How does a nanobody get a grip on a site made of helices, where greasy leucines and methionines share the surface with polar and charged side chains? Covering the greasy parts frees water, but covering a polar group can cost energy unless it finds a new partner. Here the problem is posed by a histidine kinase from Cellvibrionaceae.

The target sequence: MTSSVDAETLTMLKDVMEDDFDTLITTYVDDVVARIPRLKAALGSQNFEDLRHCAHSLKGSSSNLGALPLADLCMQVETLAKEMCVEGVEPLLTQIETEFHQVKAQLEAF

The starting nanobody (VHH): EVQLVESGGGLVQAGGSLRLSCVASGIISEDSLMAWYRQPPGNERDWVATIIGGIKIYADSVKGRFTVSRDNAKNTLYLQMNSLEPEDTATYYCWDHERSIWGQGTLVTVSS

Co-folded model of the target and the binder:
């Protein structure tokens, strides 16, 4: 079974952050929940600069938490946004939502 | 190979401000998790602030007074410290998650 979040990364973060690890997780989850509608809005208005910036930021935070499949999806959105390309973005945002569901579950169970 | 060097510490009166810098000597991923910790004299190292991607989080004791930021072009992490209190006296350390490295620290002393 493929993990959506790398347990070694989470263990290291928990060791470093101690009592504040839960705050990091909650902040990340809340950020992604707020960011997905903003990605959709940027696509709908074809605001490629906002789409790129939003995807880039989500890629970075996901990668650093060990959510590598989610980070890869964000990278694909970022790439299409840099090319000012609409085609393929909507399916990627759907995949981001689905993958985030798995990430959230794994982070909360950790 | 990669080193983190903190600077900007010093002696300051309560209510004052300082800005700490942490310069990386090598390439650091622009979205890497970086953090500030502090070690008060005779005490354990305490977490202060973290920046990860676009997310900034703070320990409750510094929230509203300290701001972490990053300048990726300069490979530099900053900690802006306002409204300093004597309890903020500590050696401040910069940490990079990707390489699991610490800087050597910069001493901040806040006098009453």
């Amino acid at each position: 079974m493929t993990s959506s979040v790398d347990a070694e990364t989470l263990t290291m973060l928990k060791d470093v952050m101690e009592d504040d690890f839960d705050t990091l997780i909650t902040t990340y989850v809340d950020d992604v929940v707020a960011r997905i509608p903003r990605l959709k809005a940027a696509l709908g208005s074809q605001n490629f600069e906002d789409l790129r910036h939003c995807a880039h930021s989500l890629k970075g935070s996901s990668s650093n938490l060990g959510a590598l499949p989610l980070a890869d999806l964000c990278m694909q959105v970022e790439t299409l946004a840099k090319e000012m390309c609409v085609e393929g973005v909507e399916p990627l945002l759907t995949q981001i939502e689905t993958e985030f569901h798995q990430v959230k579950a794994q982070l909360e169970a950790f | 190979e990669v080193q983190l060097v903190e600077s900007g510490g010093g002696l300051v009166q309560a209510g004052g401000s300082l800005r700490l810098s942490c310069v990386a000597s090598g390439i650091i991923s622009e979205d890497s998790l970086m953090a500030w910790y502090r070690q008060p004299p005779g005490n354990e190292r305490d977490w202060v602030a973290t920046i990860i991607g676009g997310i900034k989080i703070y320990a409750d004791s510094v929230k509203g007074r300290f701001t972490v930021s990053r300048d990726n072009a300069k490979n530099t992490l900053y900690l802006q410290m306002n409204s300093l209190e004597p309890e903020d006296t500590a050696t401040y350390y910069c940490w990079d998650h990707e390489r699991s490295i610490w800087g050597q620290g910069t001493l901040v002393t806040v006098s009453s």

Every structure here is computed, and every verdict on binding is a prediction drawn from a modeled interface, with nothing measured. Residues are numbered sequentially along each chain, without an antibody numbering scheme. The starting design has no convincing pose on the target, and each trial mutates the best design so far.

## Trial 1: S32G

The S32G variant is predicted to bind about as tightly as the starting design. Removing this small CDR1 side chain should loosen the loop, but neither version settles into a reliable pose, so there are no contacts to compare. Serine stays.

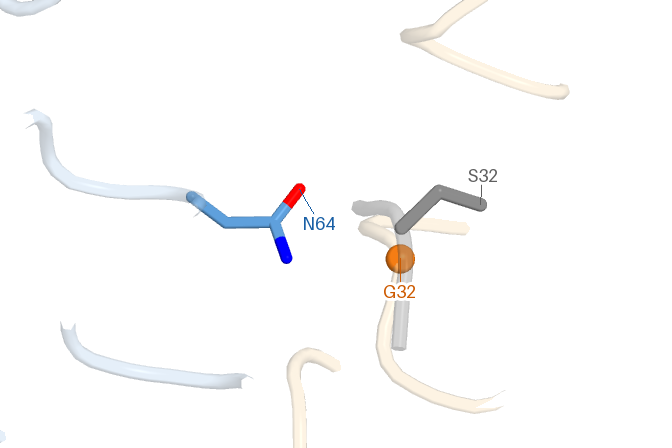
S32G near target N64, with the old side chain in gray, the new one in orange and target residues in blue. Only one of the repeated predictions is pictured each time, with dashes for its possible hydrogen bonds; a bond that most other predictions lack is treated as absent in the text.

## Trial 2: G53R

The predicted effect of G53R on binding is unfavorable. It puts a long, positively charged side chain into CDR2 where there was none. The pose is uncertain both before and after, so contacts cannot explain the drop, and glycine is kept.

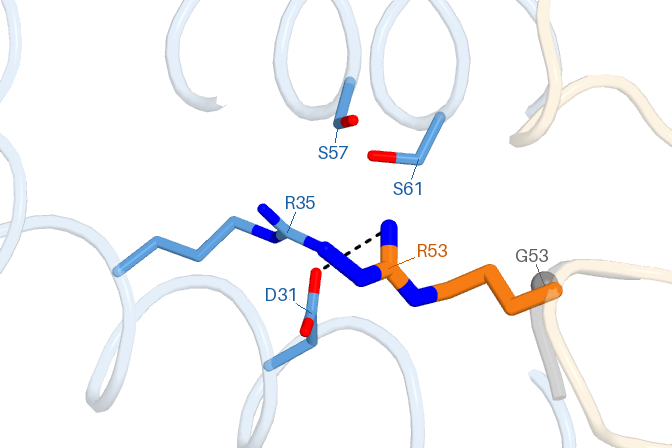
G53R with target D31, R35, S57 and S61, the old binder overlaid on the new pose.

## Trial 3: I52M

With I52M, the nanobody is expected to bind more tightly. A credible pose now appears, in which M52 of CDR2 rests against target L24, Y28, S61, N64 and L65. Methionine is unbranched and flexible, which may let it fit among these largely hydrophobic neighbors better than isoleucine can. The mutation is carried forward.

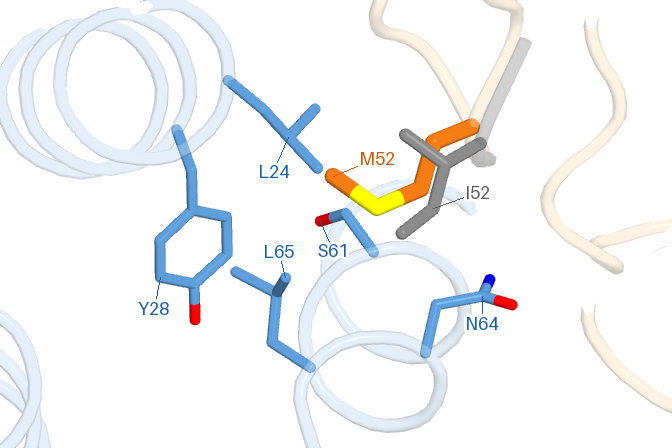
I52M among target L24, Y28, S61, N64 and L65.

## Trial 4: L33Q

The L33Q variant is predicted to bind far less tightly than the best design so far. In CDR1, L33 lies against target L13 and N64, and its backbone hydrogen-bonds to N64. With glutamine, the pose is no longer dependable. A polar amide is probably a poor cover for the target's leucine, so L33 stays.

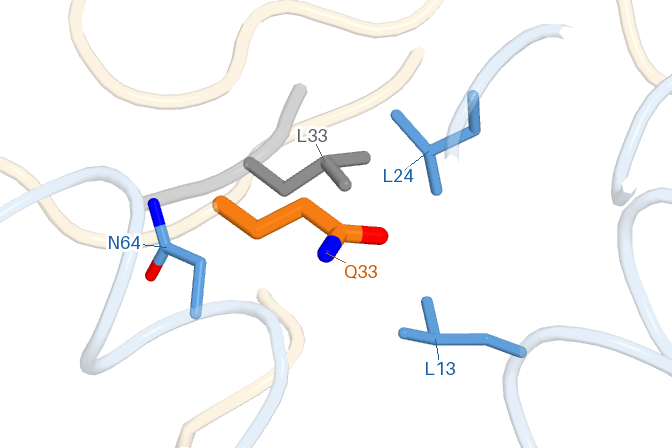
L33Q with target L13, L24 and N64.

## Trial 5: S32F

The computed effect of S32F on binding is unfavorable. The binder's S32 only grazes target N64, yet replacing it with phenylalanine leaves no trustworthy pose. The ring may be too bulky for this part of CDR1, though there are no new contacts to confirm that. Serine is retained.

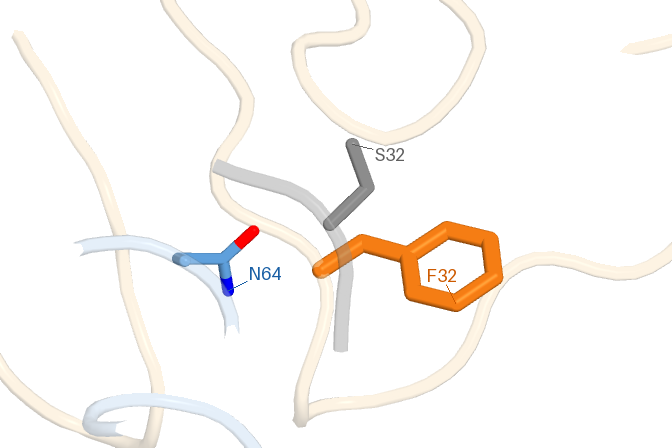
S32F beside target N64.

## Trial 6: H97L

With H97L, the nanobody is expected to bind much like the best design so far. In CDR3, H97 packs against target L13 and hydrogen-bonds to the backbone of N64. Leucine gives up that bond but packs against M12, L13 and N64. The added nonpolar contact may roughly offset the lost bond, and the mutation is not adopted.

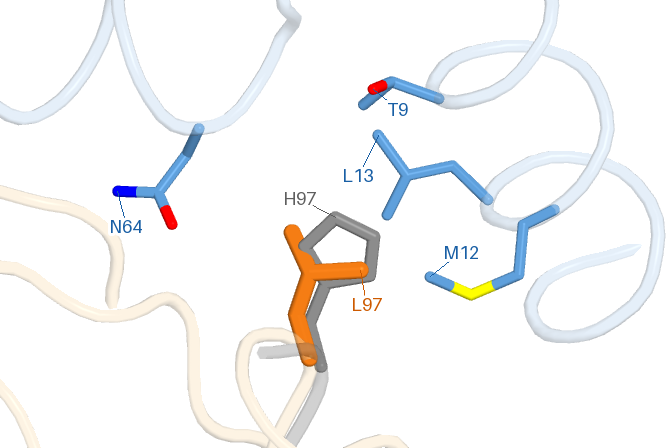
H97L with target T9, M12, L13 and N64.

## Trial 7: H97F

The H97F variant is predicted to bind more tightly than the best design so far. Phenylalanine also gives up the bond to N64, but it spreads across target T9, M12 and L13. A broad nonpolar ring seems well suited to this stretch of helix.

Elsewhere, binder I55 gains contact with target T27 and binder I57 with target T23, while binder E30 loses its hydrogen bond to target H56. F97 joins M52 in the design.

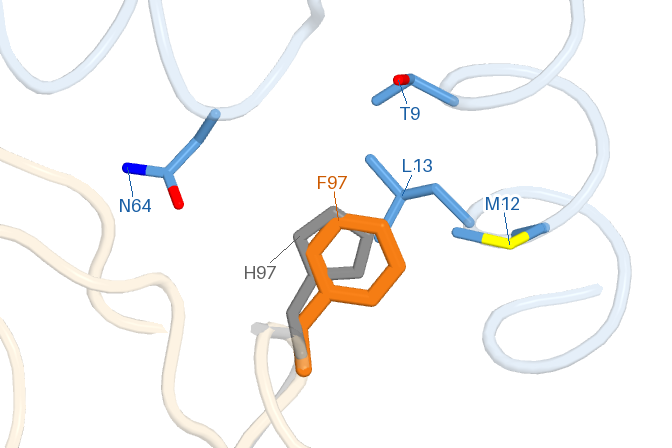
H97F with target T9, M12, L13 and N64.

## Trial 8: F97Y

The predicted effect of F97Y on binding is strongly unfavorable. Tyrosine keeps the contact with target L13 and hydrogen-bonds to the backbone of T9, but no longer packs against T9 or M12. Its hydroxyl likely keeps the ring from lying as phenylalanine does, and the new bond does not appear to repay that. F97 stays.

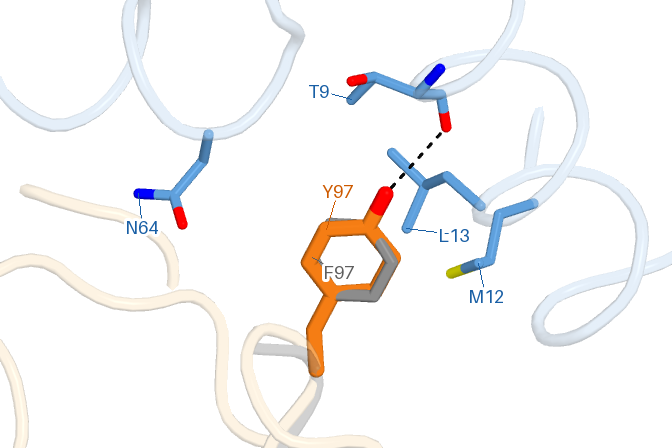
F97Y with target T9, M12, L13 and N64.

## Trial 9: F97T

With F97T, the nanobody is expected to bind more loosely. Where the ring covered target T9, M12 and L13, threonine just brushes M12, L13 and N64. Binder L33 also loses its contact with L13. Threonine is probably too short to cover the patch, and it is dropped.

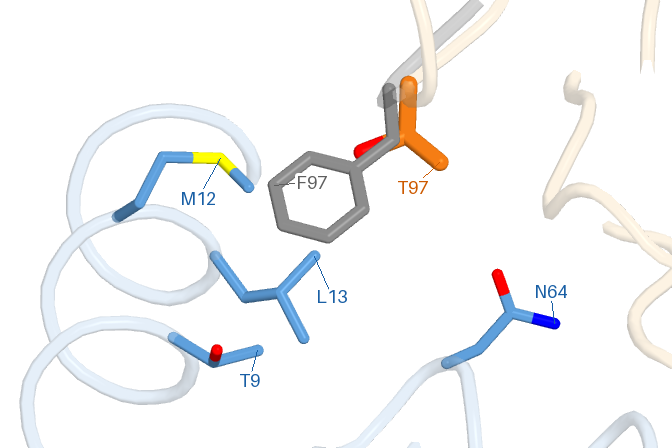
F97T with target T9, M12, L13 and N64.

## Trial 10: G53A

The G53A variant is predicted to bind more tightly than the best design so far. Glycine makes no lasting contact here, whereas alanine sits against target G60 and S61, and the bond from binder E30 to target H56 returns. A glycine in a helix leaves a shallow hollow that a methyl group can plausibly fill, and alanine may also steady CDR2. A53 is carried forward.

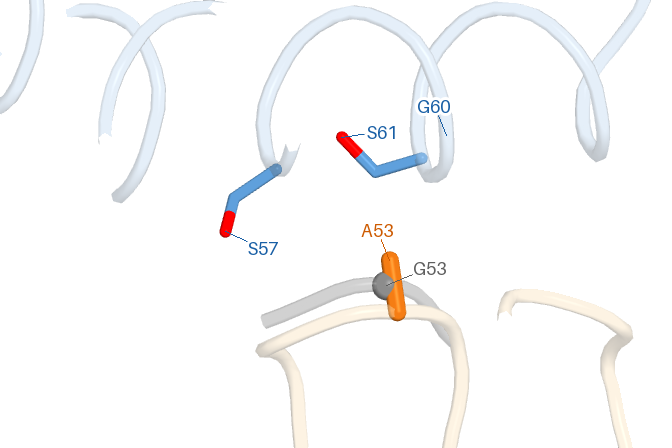
G53A with target S57, G60 and S61.

## Trial 11: D31R

The computed effect of D31R on binding is strongly unfavorable. The binder's D31, in CDR1, hydrogen-bonds to target H56, packs against G60 and bonds to N64 through its backbone. Arginine preserves the last two interactions but loses the bond to H56. A short carboxylate is a natural partner for histidine, and a long, positive side chain is probably a poor substitute. Aspartate remains.

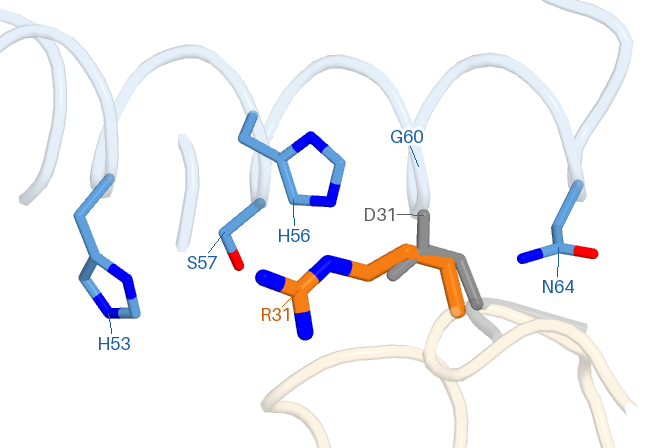
Binder D31R with target H53, H56, S57, G60 and N64.

## Trial 12: F97Y

With F97Y, now in the design that carries A53, the nanobody is again expected to bind far more loosely. This time tyrosine packs against target M12 and L13 and has no contact with T9. In both models it lacks phenylalanine's packing on T9, which suggests that the hydroxyl is hard to accommodate. F97 is kept.

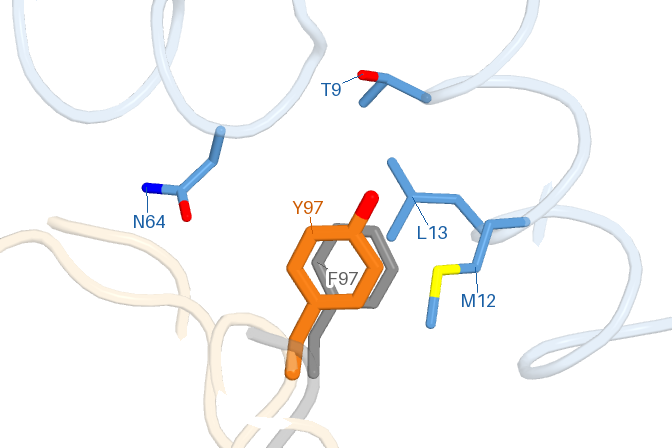
F97Y with target T9, M12, L13 and N64.

## Trial 13: F97N

The F97N variant is predicted to bind far less tightly than the best design so far. The ring's contacts with target T9, M12 and L13 give way to a faint touch on L13 and N64. Being both small and polar, asparagine likely offers little to this greasy surface, and it is set aside.

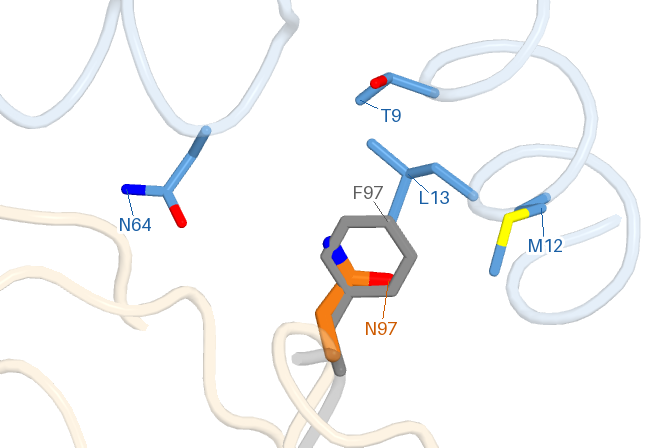
F97N with target T9, M12, L13 and N64.

## Trial 14: G54D

The predicted effect of G54D on binding is favorable. This CDR2 glycine has no steady partner on the target, while aspartate packs against target S57 and hydrogen-bonds to it. A carboxylate readily accepts a bond from serine, so the gain plausibly comes from engaging a polar spot with matching chemistry. D54 is carried forward.

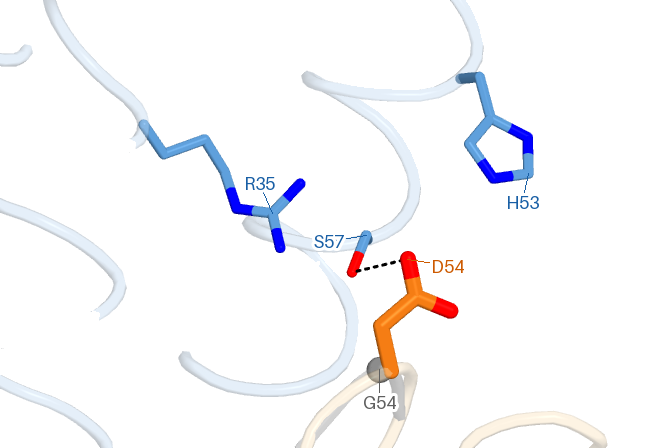
G54D with target R35, H53 and S57.

## Trial 15: S29D

With S29D, the nanobody is expected to bind about as well as the best design so far. Neither serine nor aspartate makes a persistent contact from this CDR1 position. An added negative charge seems to achieve little without a partner, so S29 stays.

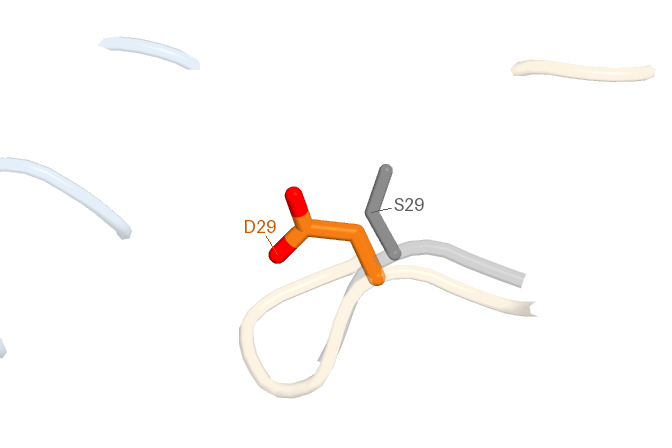
S29D, with no target residue close enough to be drawn.

## Trial 16: M52L

The M52L variant is predicted to bind less tightly than the best design so far. Leucine keeps methionine's contacts with target L24, S61, N64 and L65 but loses Y28. Nearby, binder A53 gains packing on target S57, and binder D54 adds a hydrogen bond to target H53 and a backbone bond to S57.

Those additions apparently do not make up for the change at position 52. Methionine's longer reach and the ability of its sulfur to interact with aromatic rings may both matter at Y28. M52 is retained.

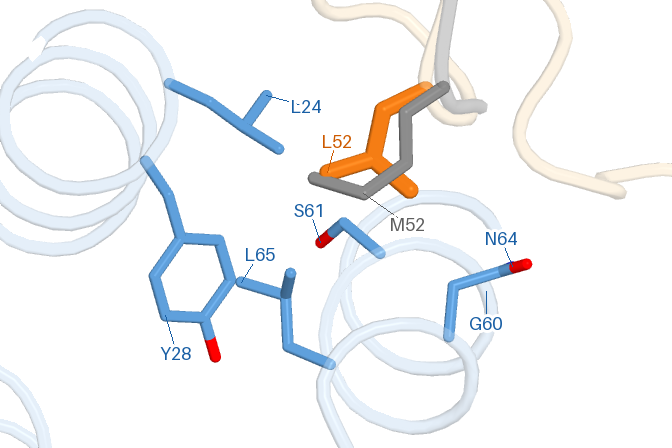
M52L among target L24, Y28, G60, S61, N64 and L65.

## Trial 17: F97L

The computed effect of F97L on binding is unfavorable. Leucine still packs against target M12 and L13 but misses T9. It was level with histidine earlier and falls behind phenylalanine now, suggesting that this position rewards size and shape as well as greasiness. F97 stays.

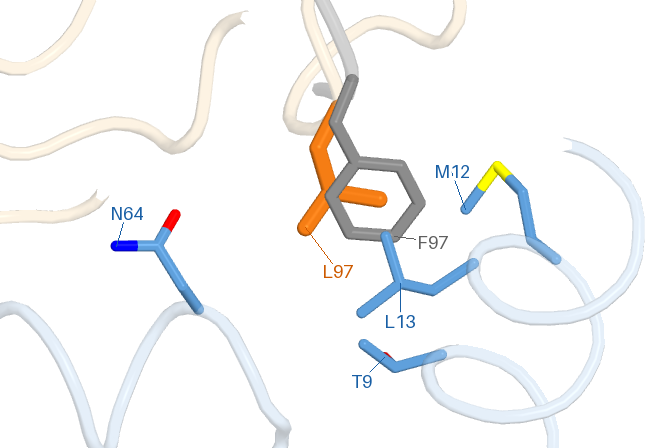
F97L with target T9, M12, L13 and N64.

## Trial 18: T50P

With T50P, the nanobody is expected to bind more loosely. Both residues only skim target M17 from this CDR2 position, and binder A53 and D54 even gain interactions with target S57. The contacts therefore do not explain the loss, though proline may strain the binder's backbone. Threonine is kept.

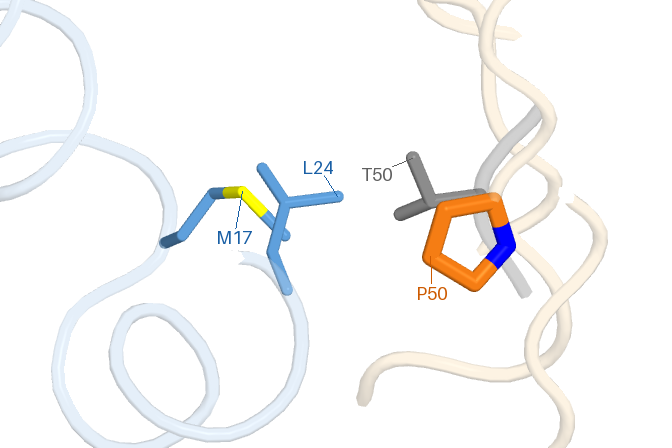
T50P with target M17 and L24.

## What the target wants

The best design overall is I52M/G53A/G54D/H97F. It has a confidently modeled interface and is predicted to bind far better than the start.

Its sequence: EVQLVESGGGLVQAGGSLRLSCVASGIISEDSLMAWYRQPPGNERDWVATIMADIKIYADSVKGRFTVSRDNAKNTLYLQMNSLEPEDTATYYCWDFERSIWGQGTLVTVSS

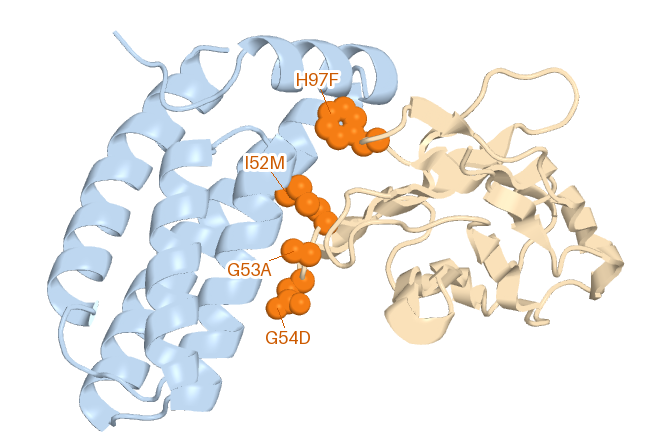
The final complex, with the target in pale blue, the binder in pale orange and side chains that differ from the start as orange spheres.

The predictions favor closely fitted nonpolar side chains on the target's greasy surfaces. That means a flexible methionine at binder position 52, reaching target L24, Y28 and L65, a phenylalanine at 97 across target T9, M12 and L13, and a leucine at 33 against target L13. Untested binder residues extend the packing: W95 on target L13 and V16, W47 on target D20, I55 on target T27, Y28 and D31, and I57 on target T23, L24 and T27.

Along the more polar stretch, they favor small side chains and short hydrogen-bond acceptors. Binder A53 fits against target G60 and S61, binder D54 pairs with target S57, and binder D31 engages target H56, as does the untested E30. The backbone at binder positions 31 and 33 holds target N64.

They disfavor branched substitutes for methionine at binder position 52, smaller or more polar replacements for phenylalanine at 97, glutamine at 33, arginine at 31 and proline at 50. Bulky side chains at 32 and 53 also fare poorly, though those models are uncertain. Extra hydrogen bonds are no guarantee of better predicted binding when they come at the expense of well-fitted nonpolar contact.